# Side-chain swaps in a minibinder for molybdopterin oxidoreductase

The target is a molybdopterin oxidoreductase from Hyphomicrobiales, or possibly one domain of it.

Target sequence: MMARVIHAIQCIGCPIGCGGEVAVEDGVVAAMTGFTCNKGLAYAAEEVVAPKRMVTTTVRVSGGGLPLLPVVSATPVPKERIFDCLSLLRGVAVEAPVAEGAIIVADALGLGVDFRAARDISLAQ

Starting binder: GMSEDEKMMRRHMKAYEKVLALMQGEEENVEEVAEDYIEAIYDQLEFAAEDQDIDIEEVLDMLEEELEMVIEELPEKHQEVFRKELKKFIASQ

Computed backbone of the complex, before any changes:
Amino acid sequence: MMARVIHAIQCIGCPIGCGGEVAVEDGVVAAMTGFTCNKGLAYAAEEVVAPKRMVTTTVRVSGGGLPLLPVVSATPVPKERIFDCLSLLRGVAVEAPVAEGAIIVADALGLGVDFRAARDISLAQ
Amino acid sequence: GMSEDEKMMRRHMKAYEKVLALMQGEEENVEEVAEDYIEAIYDQLEFAAEDQDIDIEEVLDMLEEELEMVIEELPEKHQEVFRKELKKFIASQ
Repeated sequence: MMARVIHAIQCIGCPIGCGGEVAVEDGVVAAMTGFTCNKGLAYAAEEVVAPKRMVTTTVRVSGGGLPLLPVVSATPVPKERIFDCLSLLRGVAVEAPVAEGAIIVADALGLGVDFRAARDISLAQ
Repeated sequence: GMSEDEKMMRRHMKAYEKVLALMQGEEENVEEVAEDYIEAIYDQLEFAAEDQDIDIEEVLDMLEEELEMVIEELPEKHQEVFRKELKKFIASQ
């Protein structure tokens, strides 16, 4: 009998935000309780077997009032691709000015995830 | 409450804003800013490496890459303190 791990998950798939517990055994969903709709069930199952997170880093800026631009992924990045995204962004540099929300890298690594500027950077005086 | 993803993002952006304040001479507590920023970056890397074929040396190498990029842009007097905090963090891992 393999150990069963219980995850408490809050659904973000609808305004109601139902929550529940997901039991995982050997990396597979074994049981789910507390979710009130199919969106909640699907969300909870995905979170435990296919984790993903928003990713942040900085990129170099030339000609700006600040030398580094914080960038953030527009959507969550699969856990196993986060290091690859960070490595990709290490090689990115931009020129001022930069508007908050501007796409810095589109469709990173073919994942369907854009990285966007998290703030404005004006030209250097 | 707030999702783990949202908490992570808020923590990162807060820590970055303090680093920005160091760059602009508006903050003087280098040790606290460094500690907060290093931990925020490390937590992202630790999540990414969990249950992956990524060992601790690779995590710490990426941490150094992320942090050195920031450290290089700080006033020289703050660079030494920030690097000291980074080395201390790495040695404790």

All structures and binding effects described here are computed predictions, and none has been measured.

1. What do E4L, Q24N and F47L do to predicted affinity? They leave it about the same, so the starting binder remains the working design. Binder position 4 has no stable contact either way, and N24 loses touch with target L66. L47 gives up the phenylalanine's packing against target P51, R53, K79 and I82, while its backbone hydrogen-bonds to K79. The ring appears dispensable.

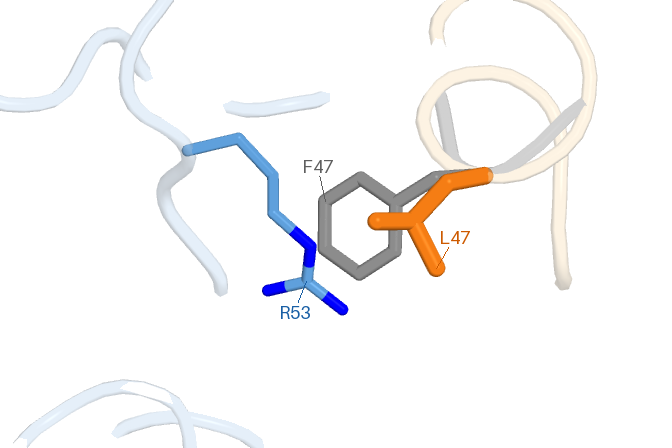
F47L near target R53, with the old binder overlaid on the new pose, the old side chain gray, the new one orange and the target blue. Here and below, any dashes link polar atoms that lie close in one sampled model; the discussion ignores those that don't recur across predictions.

2. Is predicted binding enhanced by E17D, Q24S and E73D? No, it is essentially unaltered. On the binder's first helix, D17 gains a salt bridge to target R119, while S24 only grazes target L66. On its third, the shorter D73 loses the salt bridge to target R60 and the packing against L68. The gains and losses may offset each other.

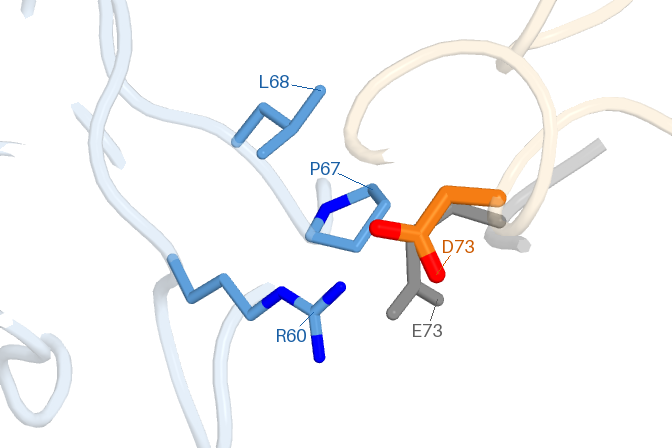
E73D beside target R60, P67 and L68.

3. Are Q24A, Q44S and A48D deleterious to modelled binding? No, together they are neutral. Binder A24 lets go of target L66, and S44, on the second helix, loses the glutamine's hydrogen bond to the target's T56 backbone. Binder D48 still meets target I82 but no longer F83. The contacts do not explain why these losses are tolerated.

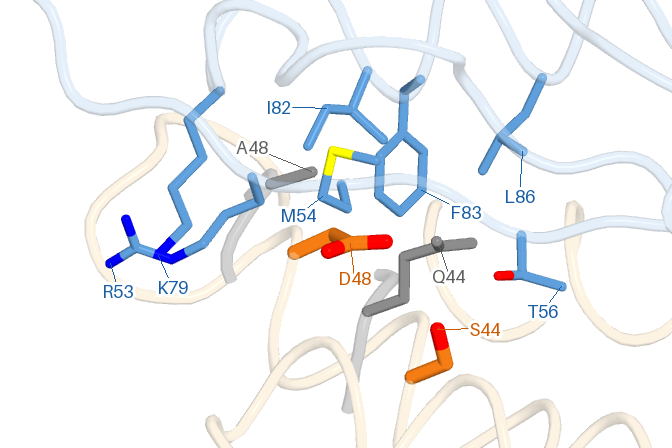
A48D and Q44S with target T56, I82, F83 and nearby residues.

4. Does the variant with L20I, M69Q and E73G retain, exceed or fall short of the working design's predicted binding? It retains it. Binder I20 keeps the leucine's partners, and the Q69 amide adds hydrogen bonds to target T58 and R60. These may compensate for the salt bridges to R60 that disappear from binder positions 72 and 73.

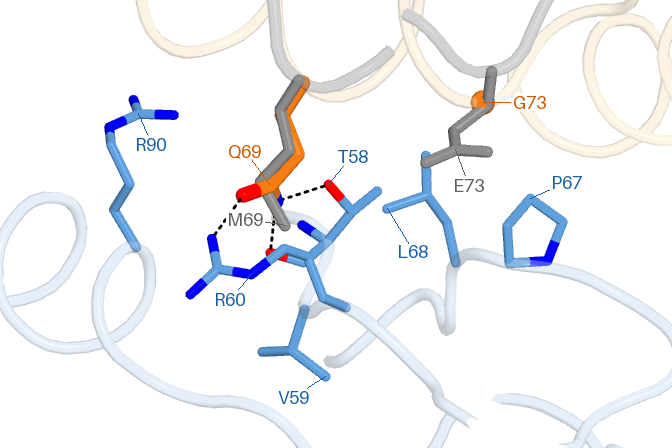
M69Q and E73G near target T58, R60, P67 and L68.

5. How do D5F, H12L and E72W affect computed affinity? They lower it. Binder F5 still rests against target R53 and M54 but lacks the aspartate's hydrogen bond to the M54 backbone. Binder L12 trades a hydrogen bond to target T56 for packing, and W72 cannot form a salt bridge with target R60. That bridge also vanishes in variant 4 without harm, so the lost hydrogen bonds may matter more.

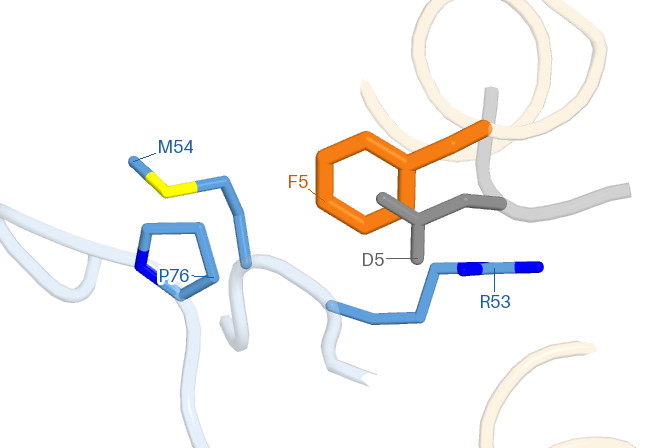
D5F beside target R53, M54 and P76.

6. Do F47S, E65K and M69V enhance predicted binding? Yes, and this variant becomes the working design. Binder S47 replaces aromatic packing with a hydrogen bond to target R53, and its backbone bonds to target K79. On the third helix, K65 lies against target R90, which the glutamate only brushed. Binder V69 keeps target R60 and exchanges the target's V59 and L68 for R90. A polar partner for R53 or closer packing around R90 could help, but no swap is tested alone.

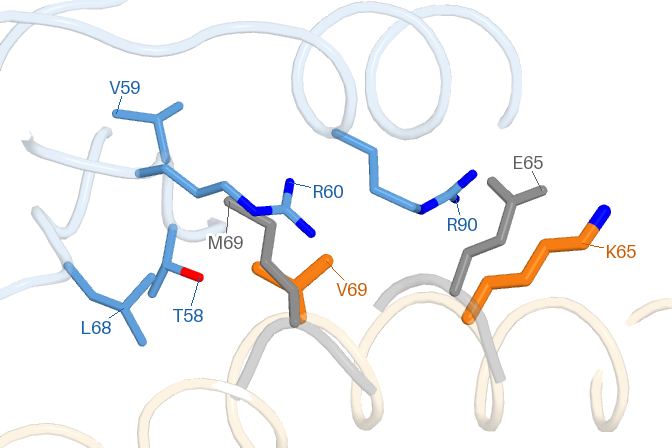
M69V and E65K with target V59, R60, L68 and R90.

7. Are M13V, A48I and I54G harmful to modelled binding? Yes, severely. Binder V13 leaves target T56 and P70 for A118. The bulkier I48 meets the same target residues as the alanine, I82 and F83, while G54, in a binder loop, loses F83. Crowding at position 48 or a floppier loop could contribute, as could the shift at position 13.

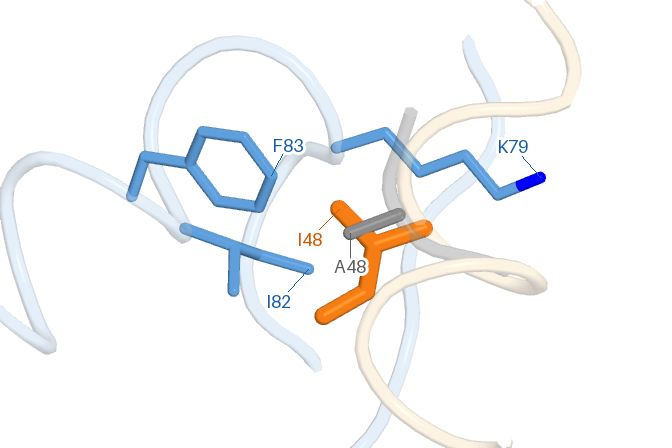
A48I next to target K79, I82 and F83.

8. With L45E, K65I and E66Q, does predicted binding match, exceed or fall short of the working design's? It falls short. Binder E45 puts a charge against the ring of target F83, where leucine offered a nonpolar surface. Binder I65 still touches target R90, while Q66 keeps the hydrogen bond to target T57 but loses the R90 salt bridge. The acid beside F83 is one plausible cost.

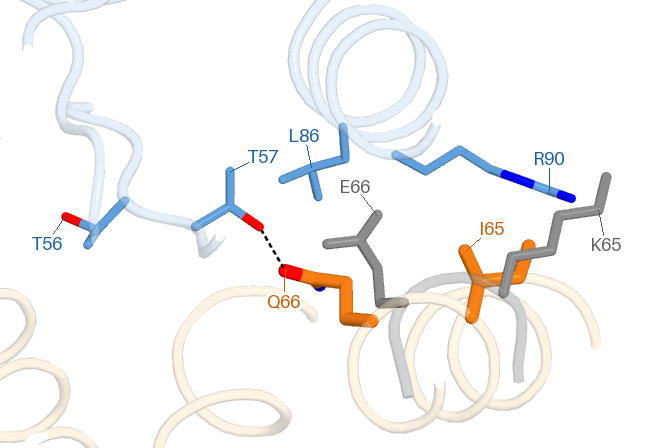
E66Q and K65I near target T57, L86 and R90.

9. What happens to computed affinity with M9K, M13L and M62Y? It hardly changes. Binder K9 exchanges target M54 for V72, and binder L13 keeps target T56 but drops P70. Binder Y62 sits against target F83 as the methionine did, which suggests room for a ring there.

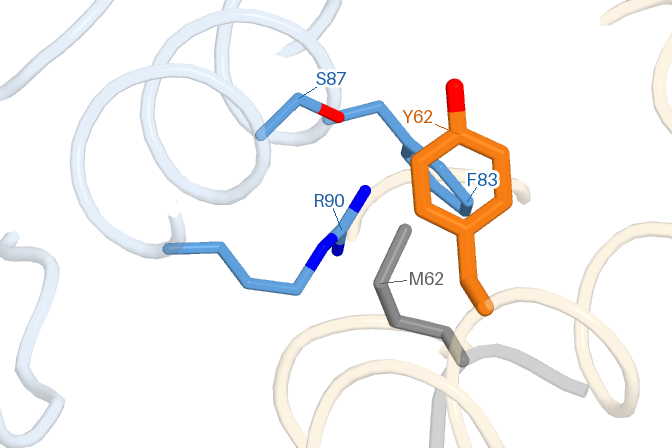
M62Y beside target F83, S87 and R90.

10. Is modelled binding improved by M13L, M62V and E73A? No, it stays much the same. Binder L13 now only skims target P70 and A118. The smaller V62 still reaches target F83, and A73 preserves the glutamate's packing against target P67 and L68. Neither of these last two positions seems to need a long side chain.

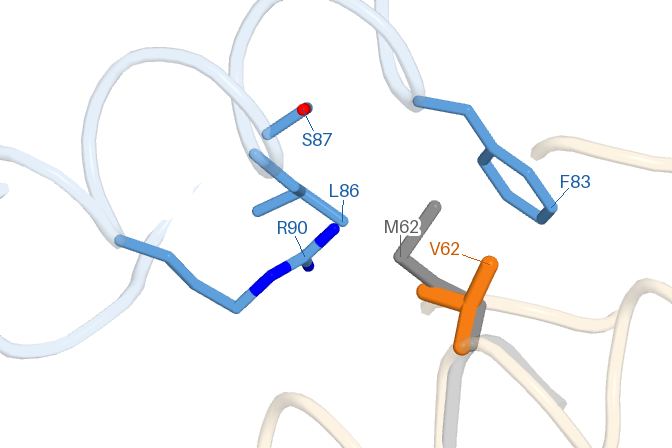
M62V with target F83, L86, S87 and R90.

11. Are M13L, Y16I and Q24A deleterious to predicted binding? No, they are advantageous, and all three join the working design. Binder L13 keeps target T56 and moves from P70 to V72. Binder I16 retains the tyrosine's packing against target T58 and P70, without its hydrogen bond to the L68 backbone. A24 eases away from target L66, while the binder's unchanged L20 picks up target L68 and P70. The first helix may sit better with these aliphatic side chains. Only Y16I is absent from earlier neutral variants, but its effect is not isolated.

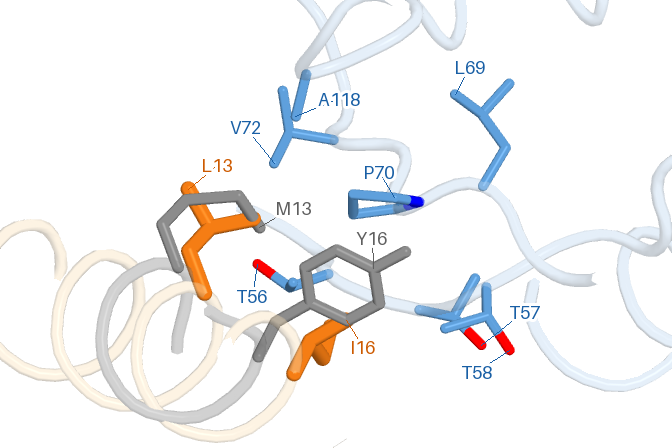
Y16I and M13L near target T56, T58, P70 and V72.

12. Does the variant with Q44E, K65E and V69M retain, exceed or fall short of the working design's computed binding? It retains it. Binder E44 keeps the hydrogen bond to the target's T56 backbone. E65 and M69 both stay against target R90, and the longer methionine adds target T58 and V59. Since both restore starting residues, the gain in variant 6 may not depend on lysine and valine there.

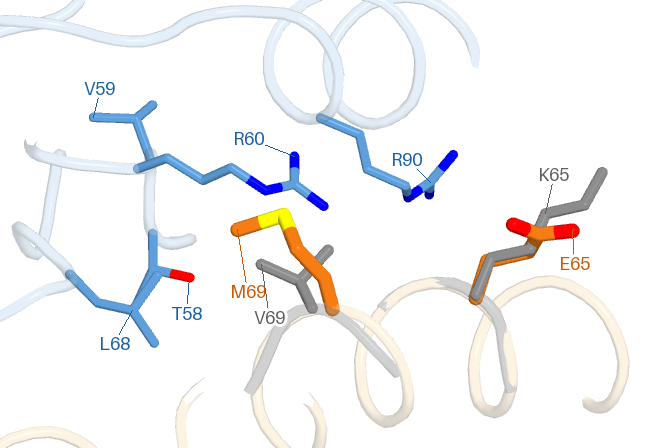
V69M and K65E beside target T58, V59, R60 and R90.

13. What do S3Q, L20Y and M62F do to predicted affinity? They lower it. Binder Q3 loses a faint touch on target I12. Binder Y20 gives up target P70, gaining R119 and a hydrogen bond to the L68 backbone, while F62 spreads from target F83 onto L86, S87 and R90. Meanwhile, binder M9 loses target M54, and binder L13 loses target T56 and V72. The added bulk may be nudging the first helix out of place.

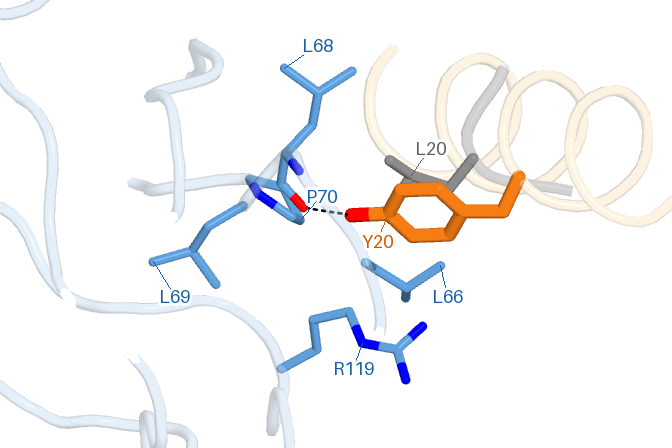
L20Y with target L66, L68, P70 and R119.

14. Is computed binding enhanced by A24L, I54V and E73M? No, it is essentially unchanged. Binder L24 reaches target L66, V54 holds on to target F83, and M73 adds packing against target R60. Binder L20, however, slips off target L68 and P70, which may cancel any benefit from the extra nonpolar surface.

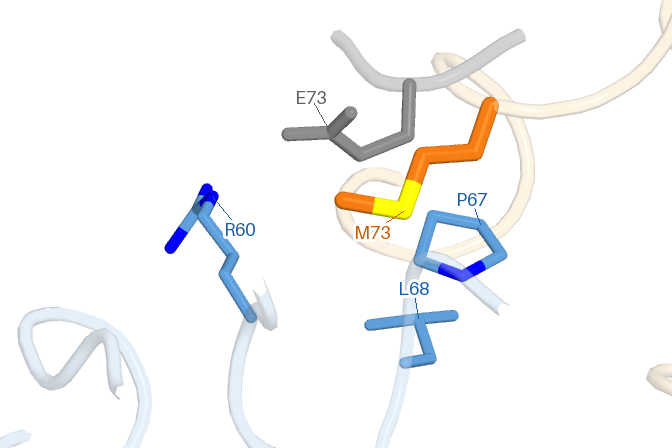
E73M next to target R60, P67 and L68.

15. Do M62Y, E66V and E73W harm predicted binding? No, their net effect is neutral. Binder Y62 shifts from target F83 to L86 and R90, and W73 stays against target P67 and L68. Binder V66 loses the glutamate's links to target T57, L86 and R90. The tyrosine may partly cover for it.

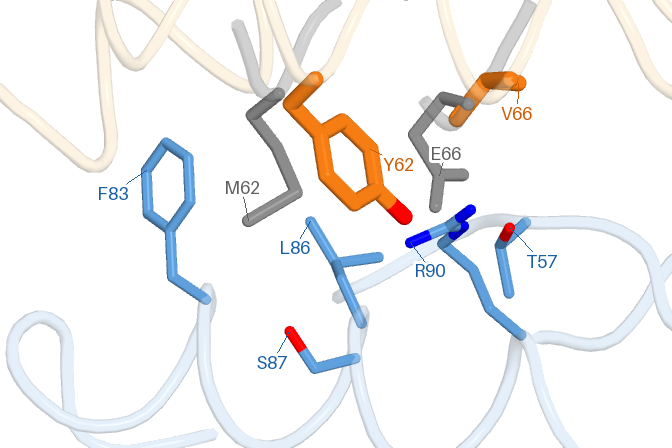
M62Y and E66V near target T57, F83, L86 and R90.

16. Does modelled binding hold, rise or fall with L45G, V59A and K65N? It holds. Binder G45 nearly loses target F83, binder position 59 only grazes that ring either way, and N65 detaches from target R90. Set beside variant 8, this hints that removing the side chain at position 45 is easier to tolerate than making it acidic.

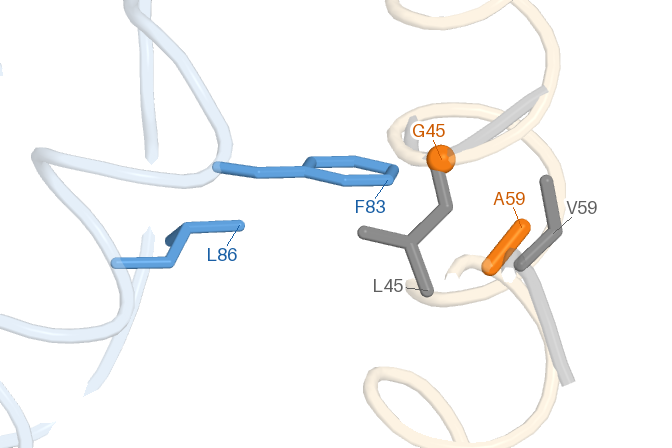
L45G and V59A beside target F83 and L86.

17. How do E50Q, I54L and E66Q change predicted affinity? Very little. Binder Q50 bonds to target K79 through its backbone, as the glutamate did, and L54 keeps target F83. Binder Q66 loses target L86 but hydrogen-bonds to T57 and R90, so a neutral amide can apparently stand in for the acid.

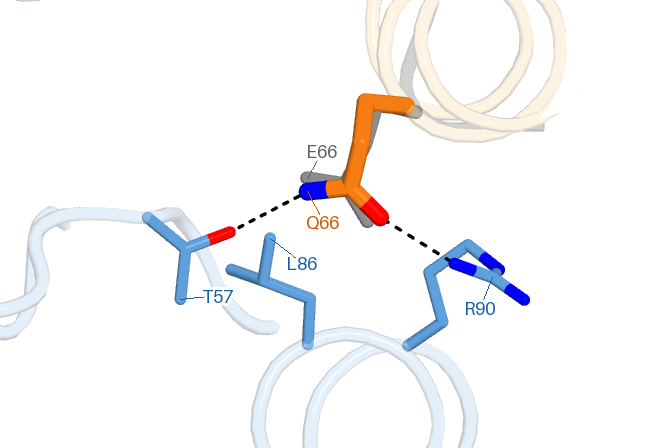
E66Q with target T57, L86 and R90.

18. Is computed binding strengthened by L20V, E66R and E73R? No, it is greatly diminished. The shorter V20 keeps target L66 but loses L68 and P70. Binder R66 bonds to the target's T56 backbone, forfeiting the T57 hydrogen bond and R90 salt bridge, while R73 brings a positive charge close to target R60. Uncharged residues are tolerated at both positions in other variants, so repulsion from the target's arginines is a likely contributor.

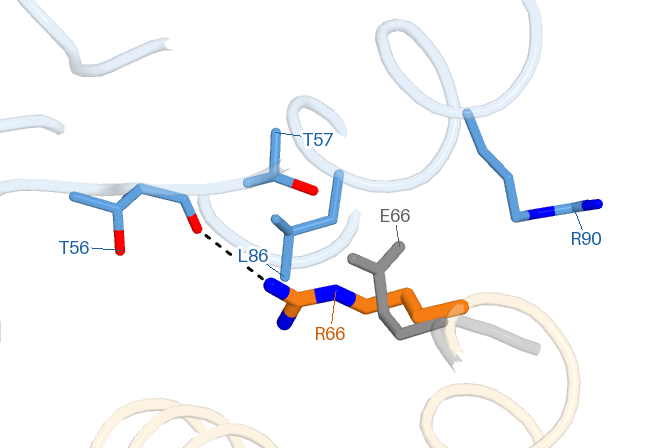
E66R near target T56, T57, L86 and R90.

19. Are Q52F, E58D and V59I deleterious to predicted binding? No, they are neutral. In the binder loop, F52 keeps target E80 and adds K79, while neighbouring I54 loses target F83, perhaps an even trade. Binder positions 58 and 59 remain at the fringe of F83.

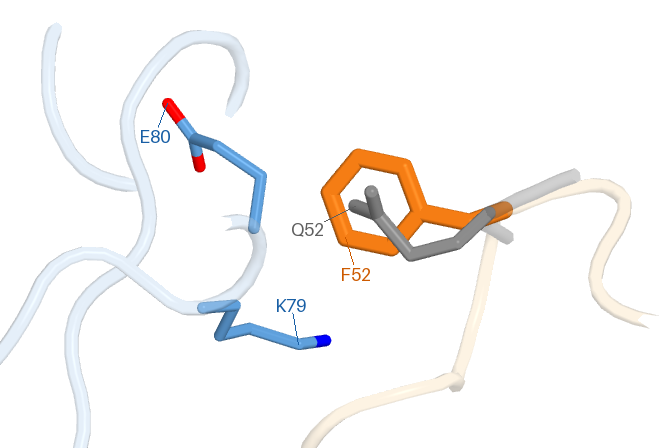
Q52F beside target K79 and E80.

The best design overall is variant 11, which carries M13L, Y16I, Q24A, F47S, E65K and M69V and is predicted to bind better than the starting binder.

Final binder: GMSEDEKMMRRHLKAIEKVLALMAGEEENVEEVAEDYIEAIYDQLESAAEDQDIDIEEVLDMLEKELEVVIEELPEKHQEVFRKELKKFIASQ

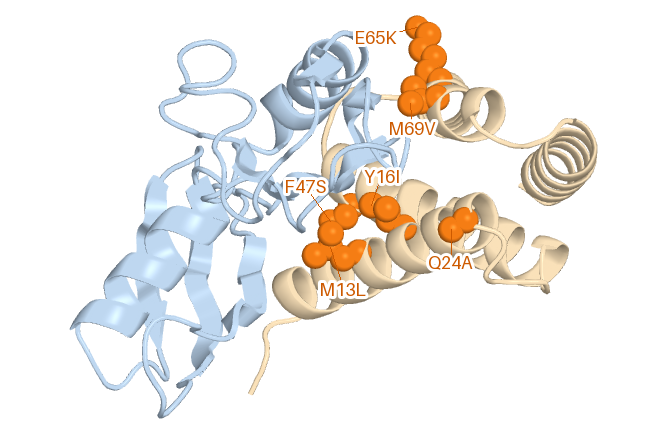
The final complex, with the target pale blue, the binder pale orange and the side chains that differ from the start as orange spheres.

So what does this target want? The predictions favor a first helix with medium-sized nonpolar side chains, M9, L13, I16 and L20, lying along the target's M54, T56, T58, L68, P70 and V72. They also favor keeping binder D5, which hydrogen-bonds to the target backbone, and H12 beside target T56. Around target I82 and F83, the preferred binder surface is nonpolar: L45, a small A48, an aliphatic residue at 54 and an adaptable position 62. Nearby, a small polar S47 suits target R53. Facing target R60 and R90, the favored third helix offers the acids E66 and E72, with V69 packed between the arginines, though neither salt bridge looks indispensable.

The predictions disfavor combinations that put arginine at binder positions 66 and 73, pair a bulky 48 with glycine at 54, place an acid at 45, add rings at both 20 and 62, or make 5, 12 and 72 nonpolar. Because the swaps always come in groups, each single-position preference remains an inference.